# Nanobody side chains at the surface of SAGA-associated factor 29

The surface covered by the binder on SAGA-associated factor 29, from Pancrustacea, combined a cluster of acidic residues, a patch of tyrosines and nonpolar side chains, and several polar loops. All structures and binding effects described here were inferred by computation, and none was measured.

Target sequence: MQLHTAAVNDMVACLVRGSEGEDNWILAEVVSYNPATNKYEVDDIDEEQKERHTLSRRRVYPLPLMRANPEVNPEALYPKGSIVMALYPQTTCFYKAVINRLPTLATEEYEVLFEDPTYADGYSPPLMVAQRYVIQIKDVSKKK

Starting nanobody (VHH) sequence: EVQLVESGGGLVQAGGSLRLSCVASGISVRYSFMAWYRQPPGNERDWVATIPSSRTQYADSVKGRFTVSRDNAKNTLYLQMNSLEPEDTATYYCWDMQKSIWGQGTLVTVSS

This is the structural model for those sequences.
């Protein structure tokens, strides 16, 4: 319970520091974990901009293959209206979004709305994102 | 503090080319979900192109003529505009979706 360690080759969401000192959530693959330092090495999977990062454990969020099964354990789903970080389709970065519709089967995706102020209501048209690639992080939930 | 500064606009003849630049600070263009928009005189802002981290999408009216690229070392987003037409006349803006920040804009005027 106290050890939540992603394995080599697992896909993870990682909080990386950009060149401007800001934090960004990216999709990455675990290369190694050093238990003496509690640090991961992860590879950014962006084929155009591959980069290896060394990150503390607190910056690495596992993305387990096993997801909530709405028919069995619906309380494990993020409710409608939840503010989340979601992997934008066909990209390698997570962006802020709100849950618009929940999956009804374990194989279904969330419907999310990405924050986009160019639309009148402040959100993109609905986009589908696999359960695995939708994460809720406490700092995101503090939006006013 | 996030800032976006566009440049490279000007007067150009129909059929000509321009390259616009958007220099960012406070965000890294490498990881950012950004877009180019344009506002023709007296009209609302129109979407031009969207740049997720690894894939660019274009409005139909500019496909094949406009190309977006990034220079991560200079933290700069580019819009290469070729085969310009008078209807491309507009103020061009870069936009950061995650931080909800517009740049100041750069005017492109295409004469017939």
């Amino acid at each position: 319970m106290q050890l939540h360690t992603a394995a080599v080759n697992d896909m993870v969401a990682c909080l990386v520091r950009g060149s401007e000192g800001e934090d960004n959530w990216i999709l990455a693959e675990v290369v190694s974990y050093n238990p003496a330092t509690n640090k991961y090495e992860v590879d950014d999977i962006d084929e155009e901009q591959k980069e290896r990062h060394t990150l503390s454990r607190r910056r690495v969020y596992p993305l387990p293959l096993m997801r909530a099964n709405p028919e069995v354990n619906p309380e494990a789903l993020y409710p409608k209206g939840s503010i989340v970080m979601a992997l934008y389709p066909q990209t390698t970065c997570f962006y802020k979004a709100v849950i618009n519709r929940l999956p009804t089967l374990a194989t279904e995706e969330y419907e999310v709305l990405f924050e986009d102020p160019t639309y009148a209501d402040g959100y993109s048209p609905p986009l589908m994102v696999a359960q695995r690639y939708v994460i809720q992080i406490k700092d995101v939930s503090k939006k006013k | 503090e996030v800032q976006l500064v566009e440049s490279g606009g000007g007067l150009v003849q129909a059929g000509g080319s321009l390259r616009l630049s958007c220099v960012a600070s406070g965000i890294s263009v490498r990881y950012s979900f950004m877009a180019w928009y344009r506002q023709p005189p007296g009209n609302e802002r129109d979407w031009v192109a969207t740049i997720p981290s690894s894939r660019t999408q274009y409005a139909d009216s500019v496909k094949g003529r406009f190309t977006v690229s990034r220079d991560n070392a200079k933290n700069t987003l580019y819009l290469q505009m070729n085969s310009l037409e008078p209807e491309d006349t507009a103020t061009y803006y870069c936009w950061d979706m995650q931080k909800s920040i517009w740049g100041q804009g750069t005017l492109v005027t295409v004469s017939s």

Residues were numbered sequentially along each chain, without an antibody scheme. In the starting model, binder CDR1 reached from target S19 and E20 to the acidic D44 and E51 and the aromatic Y88 and Y95. CDR2 lay along target Y88 to C93, and CDR3 rested mainly on target D116 to T118. Each mutant was made from, and compared with, the best design up to that point, called the baseline.

## The CDR loops and the target's acidic cluster

The mutant combining S53->Q, R55->F and S100->K had higher predicted affinity than the starting nanobody. In CDR2, the longer Q53 kept serine's hydrogen bonding to target T92 and also reached target D46 and T91, whereas F55 gave up a hydrogen bond to target Q90. In CDR3, K100 traded packing against target P117 for a salt bridge with target E115. The contributions could not be separated, and all three swaps entered the baseline.

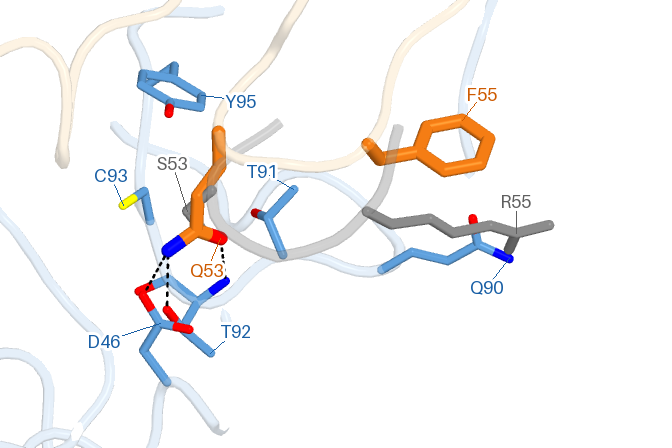
Binder swaps S53->Q and R55->F are shown near target D46, Q90, T91 and T92, with old side chains gray, new ones orange and target residues blue. Only one of the repeated predictions is pictured each time, with dashes for its possible hydrogen bonds; the text goes by what most predictions agree on, which may be fewer bonds.

Checked in silico, S28->K looked like a large downgrade. This CDR1 serine had hydrogen-bonded to target S19 and E22, while lysine found no lasting partner despite the nearby acids. Binder Y31 gained hydrogen bonds and binder K100 lost its salt bridge. A short hydroxyl side chain probably suited this loop better than a long cation, and S28 was retained.

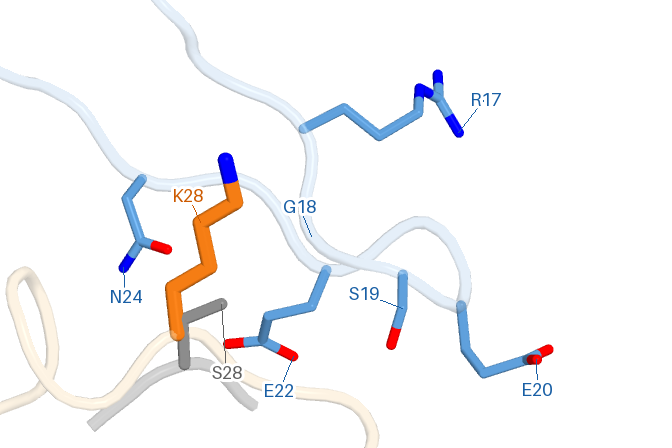
Binder swap S28->K is shown beside target S19, E20 and E22.

After R30->Y and S32->D in CDR1, the interface was predicted to be far less stable. Binder R30 had formed salt bridges with target D44 and E51, while S32 only grazed target Y95. The mutant could not be placed reliably, so its contacts were unknown. Removing a positive charge and adding a negative one plausibly suited this acidic surface poorly.

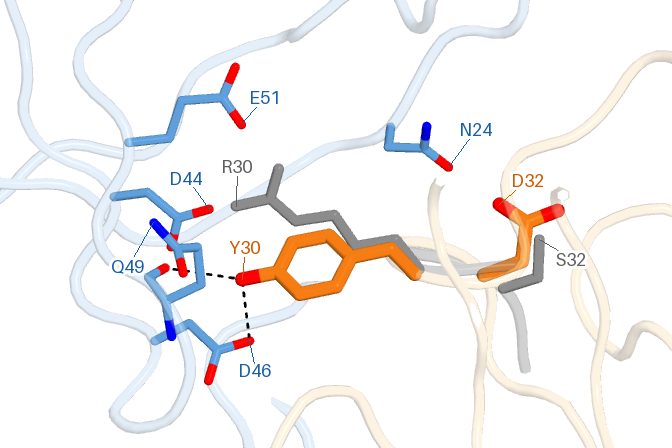
Binder swaps R30->Y and S32->D are shown with target D44, D46, Q49 and E51.

With Y31->N, F33->L and F55->V, the binder was expected to grip the target far more loosely than the baseline did. Binder Y31 had lain against target V16, N24, I26 and C93, and F33 against target Y88 and Y95, while F55 made little contact. No dependable binding mode emerged. Shrinking these aromatic side chains may have removed too much packing surface.

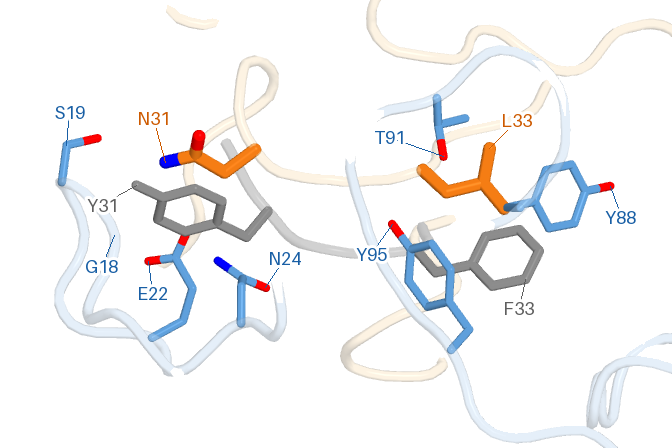
Binder swaps Y31->N and F33->L are shown with target N24, Y88 and Y95.

The mutant carrying G26->S, R30->I and S32->G had much lower predicted affinity. In the baseline, the backbone of binder G26 hydrogen-bonded to target E20, and R30 paired with the acidic cluster. Isoleucine could not supply that charge, and glycine might have loosened CDR1, but the modelled complex was too uncertain to confirm either explanation.

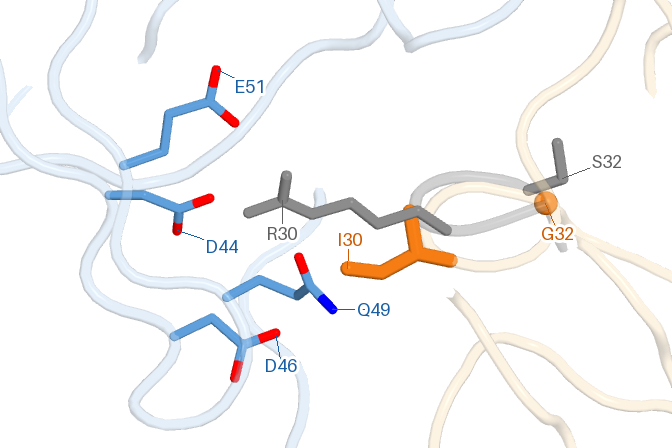
Binder swaps R30->I and S32->G are shown near target D44, D46 and E51.

## Around the target's tyrosines and carboxylates

In silico, F33->Q with T50->G appeared to be a severe setback. Binder F33 had packed against target Y88 and Y95, whereas T50 in CDR2 only brushed target T118. Losing the ring was a plausible cause, although the swaps were not separated and the mutant had no trustworthy placement.

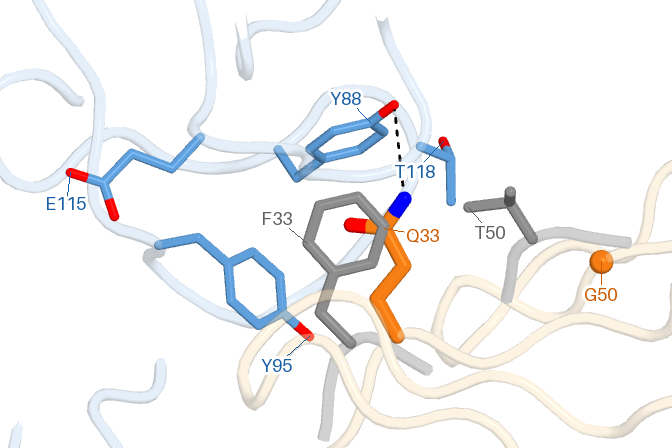
Binder swaps F33->Q and T50->G are shown with target Y88, Y95 and T118.

After T56->I and Q57->R in CDR2, the modelled interface was more stable. Neither original residue had held a steady target contact, nor did I56. R57, however, formed a salt bridge with target D116, hydrogen-bonded to target T118 and Y119, and lay against the Y119 ring. Arginine's reach and charge probably suited this loop, although its effect was not isolated. Binder T50 also gained a hydrogen bond to target T118 and F55 met target Y88, while binder K100 lost its salt bridge. Both swaps were carried forward.

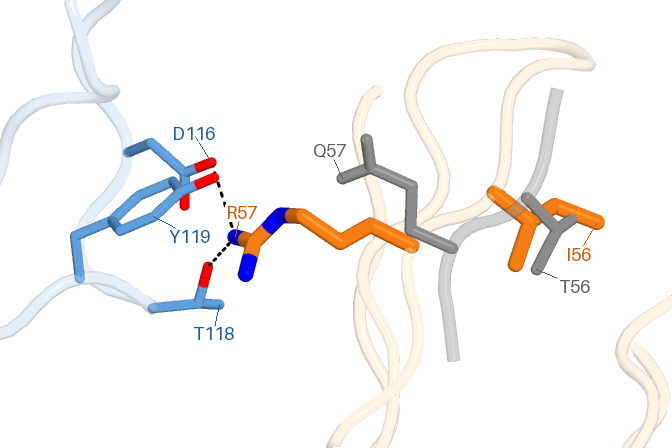
Binder swaps T56->I and Q57->R are shown with target D116, T118 and Y119.

Once S28->T and F33->R were made, the predicted grip was looser than the baseline's. Binder T28 preserved hydrogen bonding to target E22 and also bonded to the target S19 backbone. R33 stayed against target Y95 and reached the target E115 backbone, but left target Y88. Binder N72 also lost its bond to target Q49. The ring's replacement seemed the likelier liability, and neither swap was kept.

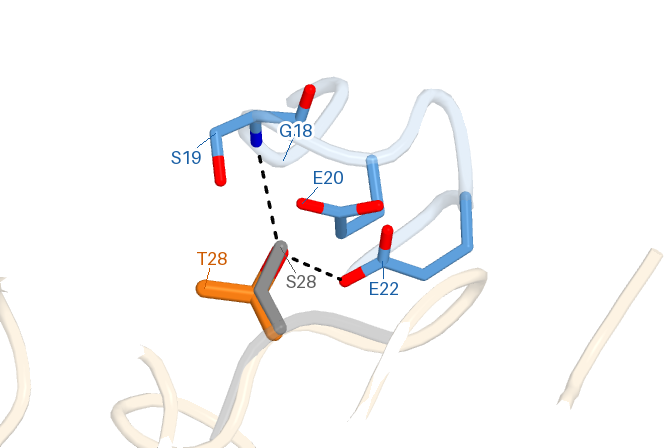
Binder swap S28->T is shown beside target S19, E20 and E22.

For S32->G with F33->T, computed affinity was far below the baseline's. Binder S32 had made only marginal contact, while F33 covered target Y88 and Y95. A small threonine beside a flexible glycine probably covered those rings poorly, but no reliable complex was available to show this.

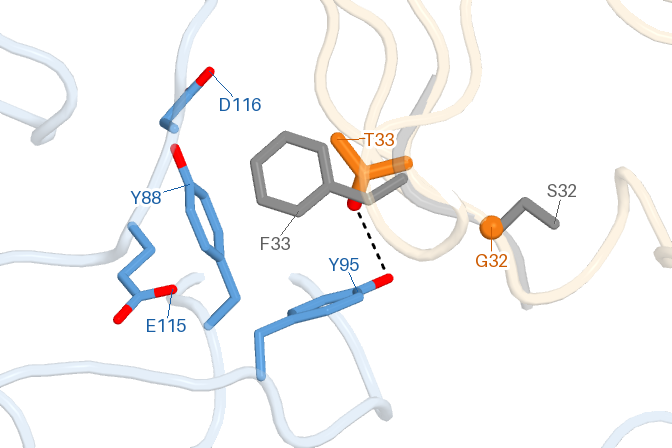
Binder swaps S32->G and F33->T are shown near target Y88, Y95 and D116.

Evaluated computationally, R30->I with F55->W looked like a downgrade. Binder I30 still touched target Q49, but lacked arginine's salt bridges to target D44 and E51 and its hydrogen bond to the Q49 backbone. W55 packed against target Y88 and Q90 as phenylalanine had, which pointed to the lost charge as the more probable cause.

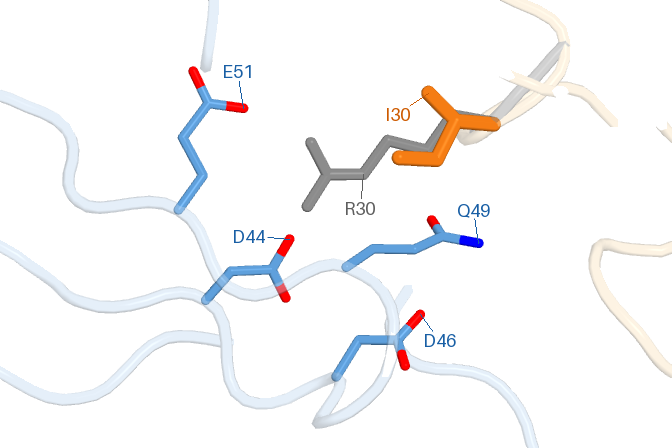
Binder swap R30->I is shown with target D44, D46, Q49 and E51.

The interface after F33->I and T50->N was predicted to be much less stable. Binder I33 still met target Y88 and Y95, but N50 lost threonine's hydrogen bond to target T118, and binder F55 left target Y88. Binder K100 regained its salt bridge with target E115. These modest changes did not fully explain so large a decline.

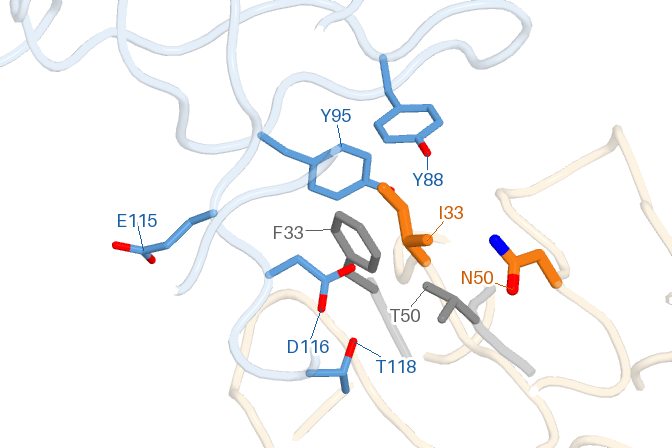
Binder swaps F33->I and T50->N are shown with target Y88, Y95 and T118.

With R30->K and W95->F, the binder was expected to hold the target more loosely. Binder K30 kept the salt bridge to target E51 but lost that to target D44, while F95 in CDR3 packed against target P117, which tryptophan had scarcely reached. Binder Y31 also lost contact with target C93, and T50 with target T118. Arginine's broad guanidinium group may have spanned the acids better than lysine's amine.

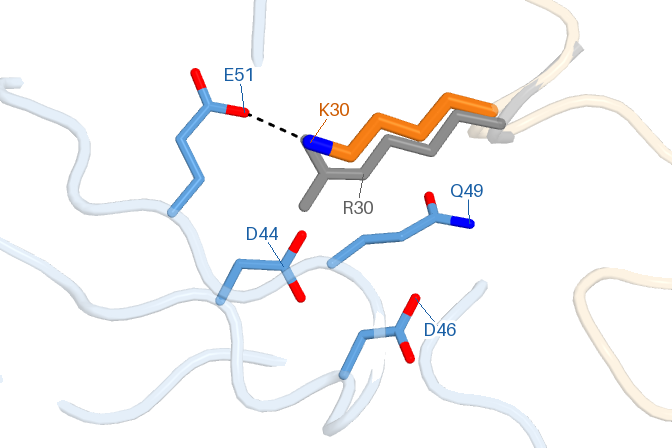
Binder swap R30->K is shown with target D44, D46, Q49 and E51.

## The CDR1 and CDR2 contact surfaces

The G26->H mutant had lower predicted affinity than the baseline. The backbone hydrogen bond to target E20 persisted, so the contacts did not explain the result. Glycine may have allowed a backbone shape at the start of CDR1 that histidine disfavored.

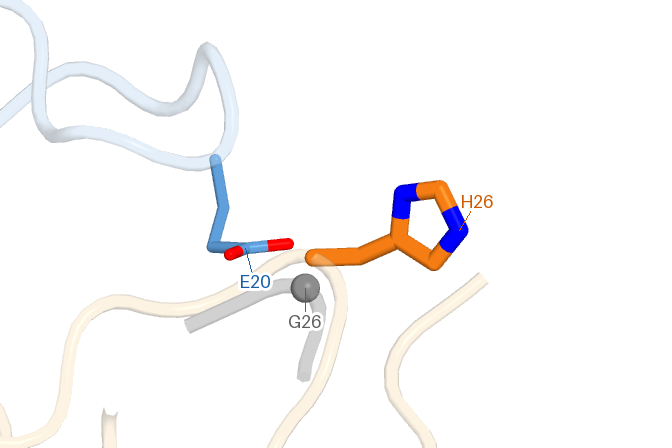
Binder swap G26->H is shown beside target E20.

Checked in silico, P52->I looked like an upgrade. This CDR2 proline had rested on target Y88, whereas isoleucine reached target Y88, T91 and Y95. The branched hydrocarbon probably filled the space beside the tyrosines more completely, even though binder F33 lost contact with target Y88. The swap joined the baseline.

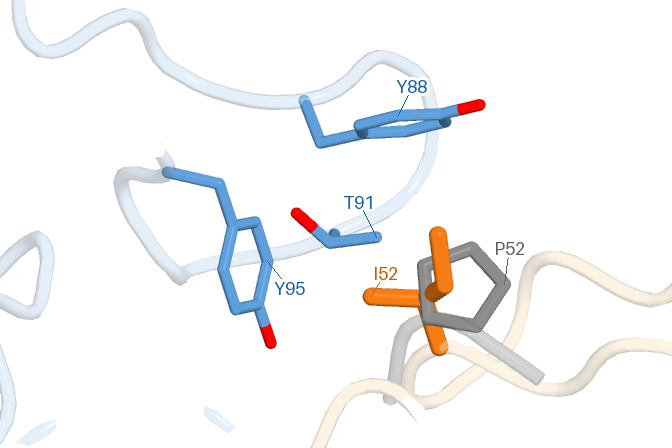
Binder swap P52->I is shown with target Y88, T91 and Y95.

After G26->S, R30->G and R57->Q, the computed interface was far less stable. In the baseline, binder G26 bonded to target E20, R30 bridged target D44, D46 and E51, and R57 engaged target T118 and Y119. The mutant's position on the target was unresolved, but removing both arginines plausibly weakened attraction to the acidic surface.

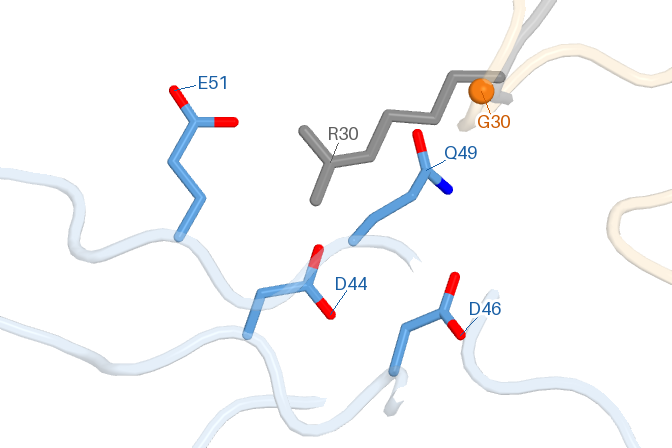
Binder swap R30->G is shown with target D44, D46, Q49 and E51.

Once Q53->Y was made, the predicted grip was much looser. Tyrosine kept the packing against target T91 and C93 and engaged target D46, but lost glutamine's hydrogen bonds to target T92. Binder I52 lost contact with target T91, S54 with the target Q90 backbone, and framework R70 with target E48. The bulky ring probably unsettled the fit of CDR2.

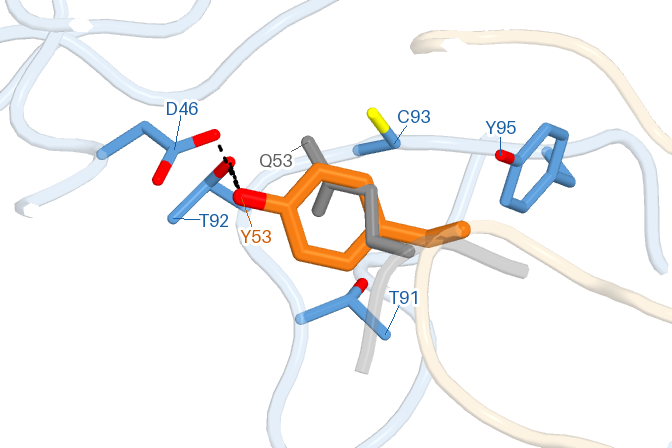
Binder swap Q53->Y is shown with target D46, T91, T92 and C93.

The mutant with Y31->K, F33->Y and Q53->I had far lower predicted affinity. Binder K31 gained salt bridges to target D44 and D46 but left target V16, and Y33 added a hydrogen bond to target D116. I53 lost contact with target T92 and C93, while binder G26 and S28 lost their bonds to target E20 and S19. The new polar pairings apparently did not offset these losses.

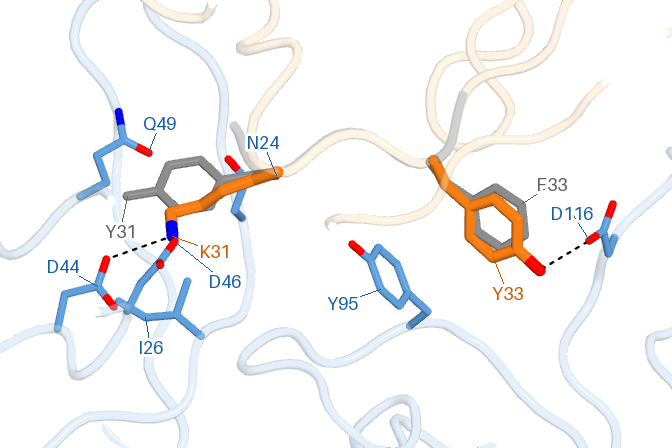
Binder swaps Y31->K and F33->Y are shown with target I26, D44, D46, Y95 and D116.

## The interface as a whole

The best design carried P52->I, S53->Q, R55->F, T56->I, Q57->R and S100->K. It was predicted to bind far better than the starting nanobody, and its interface was modelled with confidence.

Final sequence: EVQLVESGGGLVQAGGSLRLSCVASGISVRYSFMAWYRQPPGNERDWVATIIQSFIRYADSVKGRFTVSRDNAKNTLYLQMNSLEPEDTATYYCWDMQKKIWGQGTLVTVSS

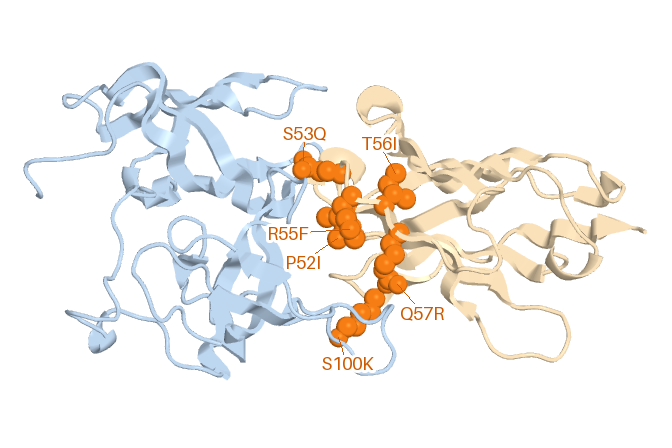
The final complex is shown with the target pale blue, the binder pale orange and side chains that differ from the start as orange spheres.

In binder CDR1, the predictions favored the original residues: glycine at 26, a small hydroxyl side chain at 28 for target S19 and E22, arginine at 30 for the acidic cluster, tyrosine at 31 against target V16, I26 and C93, and phenylalanine at 33 against target Y95. The evidence for positions 30, 31 and 33 came only from combined swaps.

In CDR2, they favored a branched nonpolar residue at 52 against target Y88, T91 and Y95, and glutamine at 53 bonded to target T92. Less directly, they supported threonine at 50 and arginine at 57 for the loop bearing target T118 and Y119. They disfavored replacing binder R30, even with lysine, removing the rings at 31 and 33, and introducing histidine at 26, lysine at 28 or tyrosine at 53. Despite the target's acidity, added positive charge was not favored where it came at the cost of aromatic packing or close hydrogen bonding in CDR1.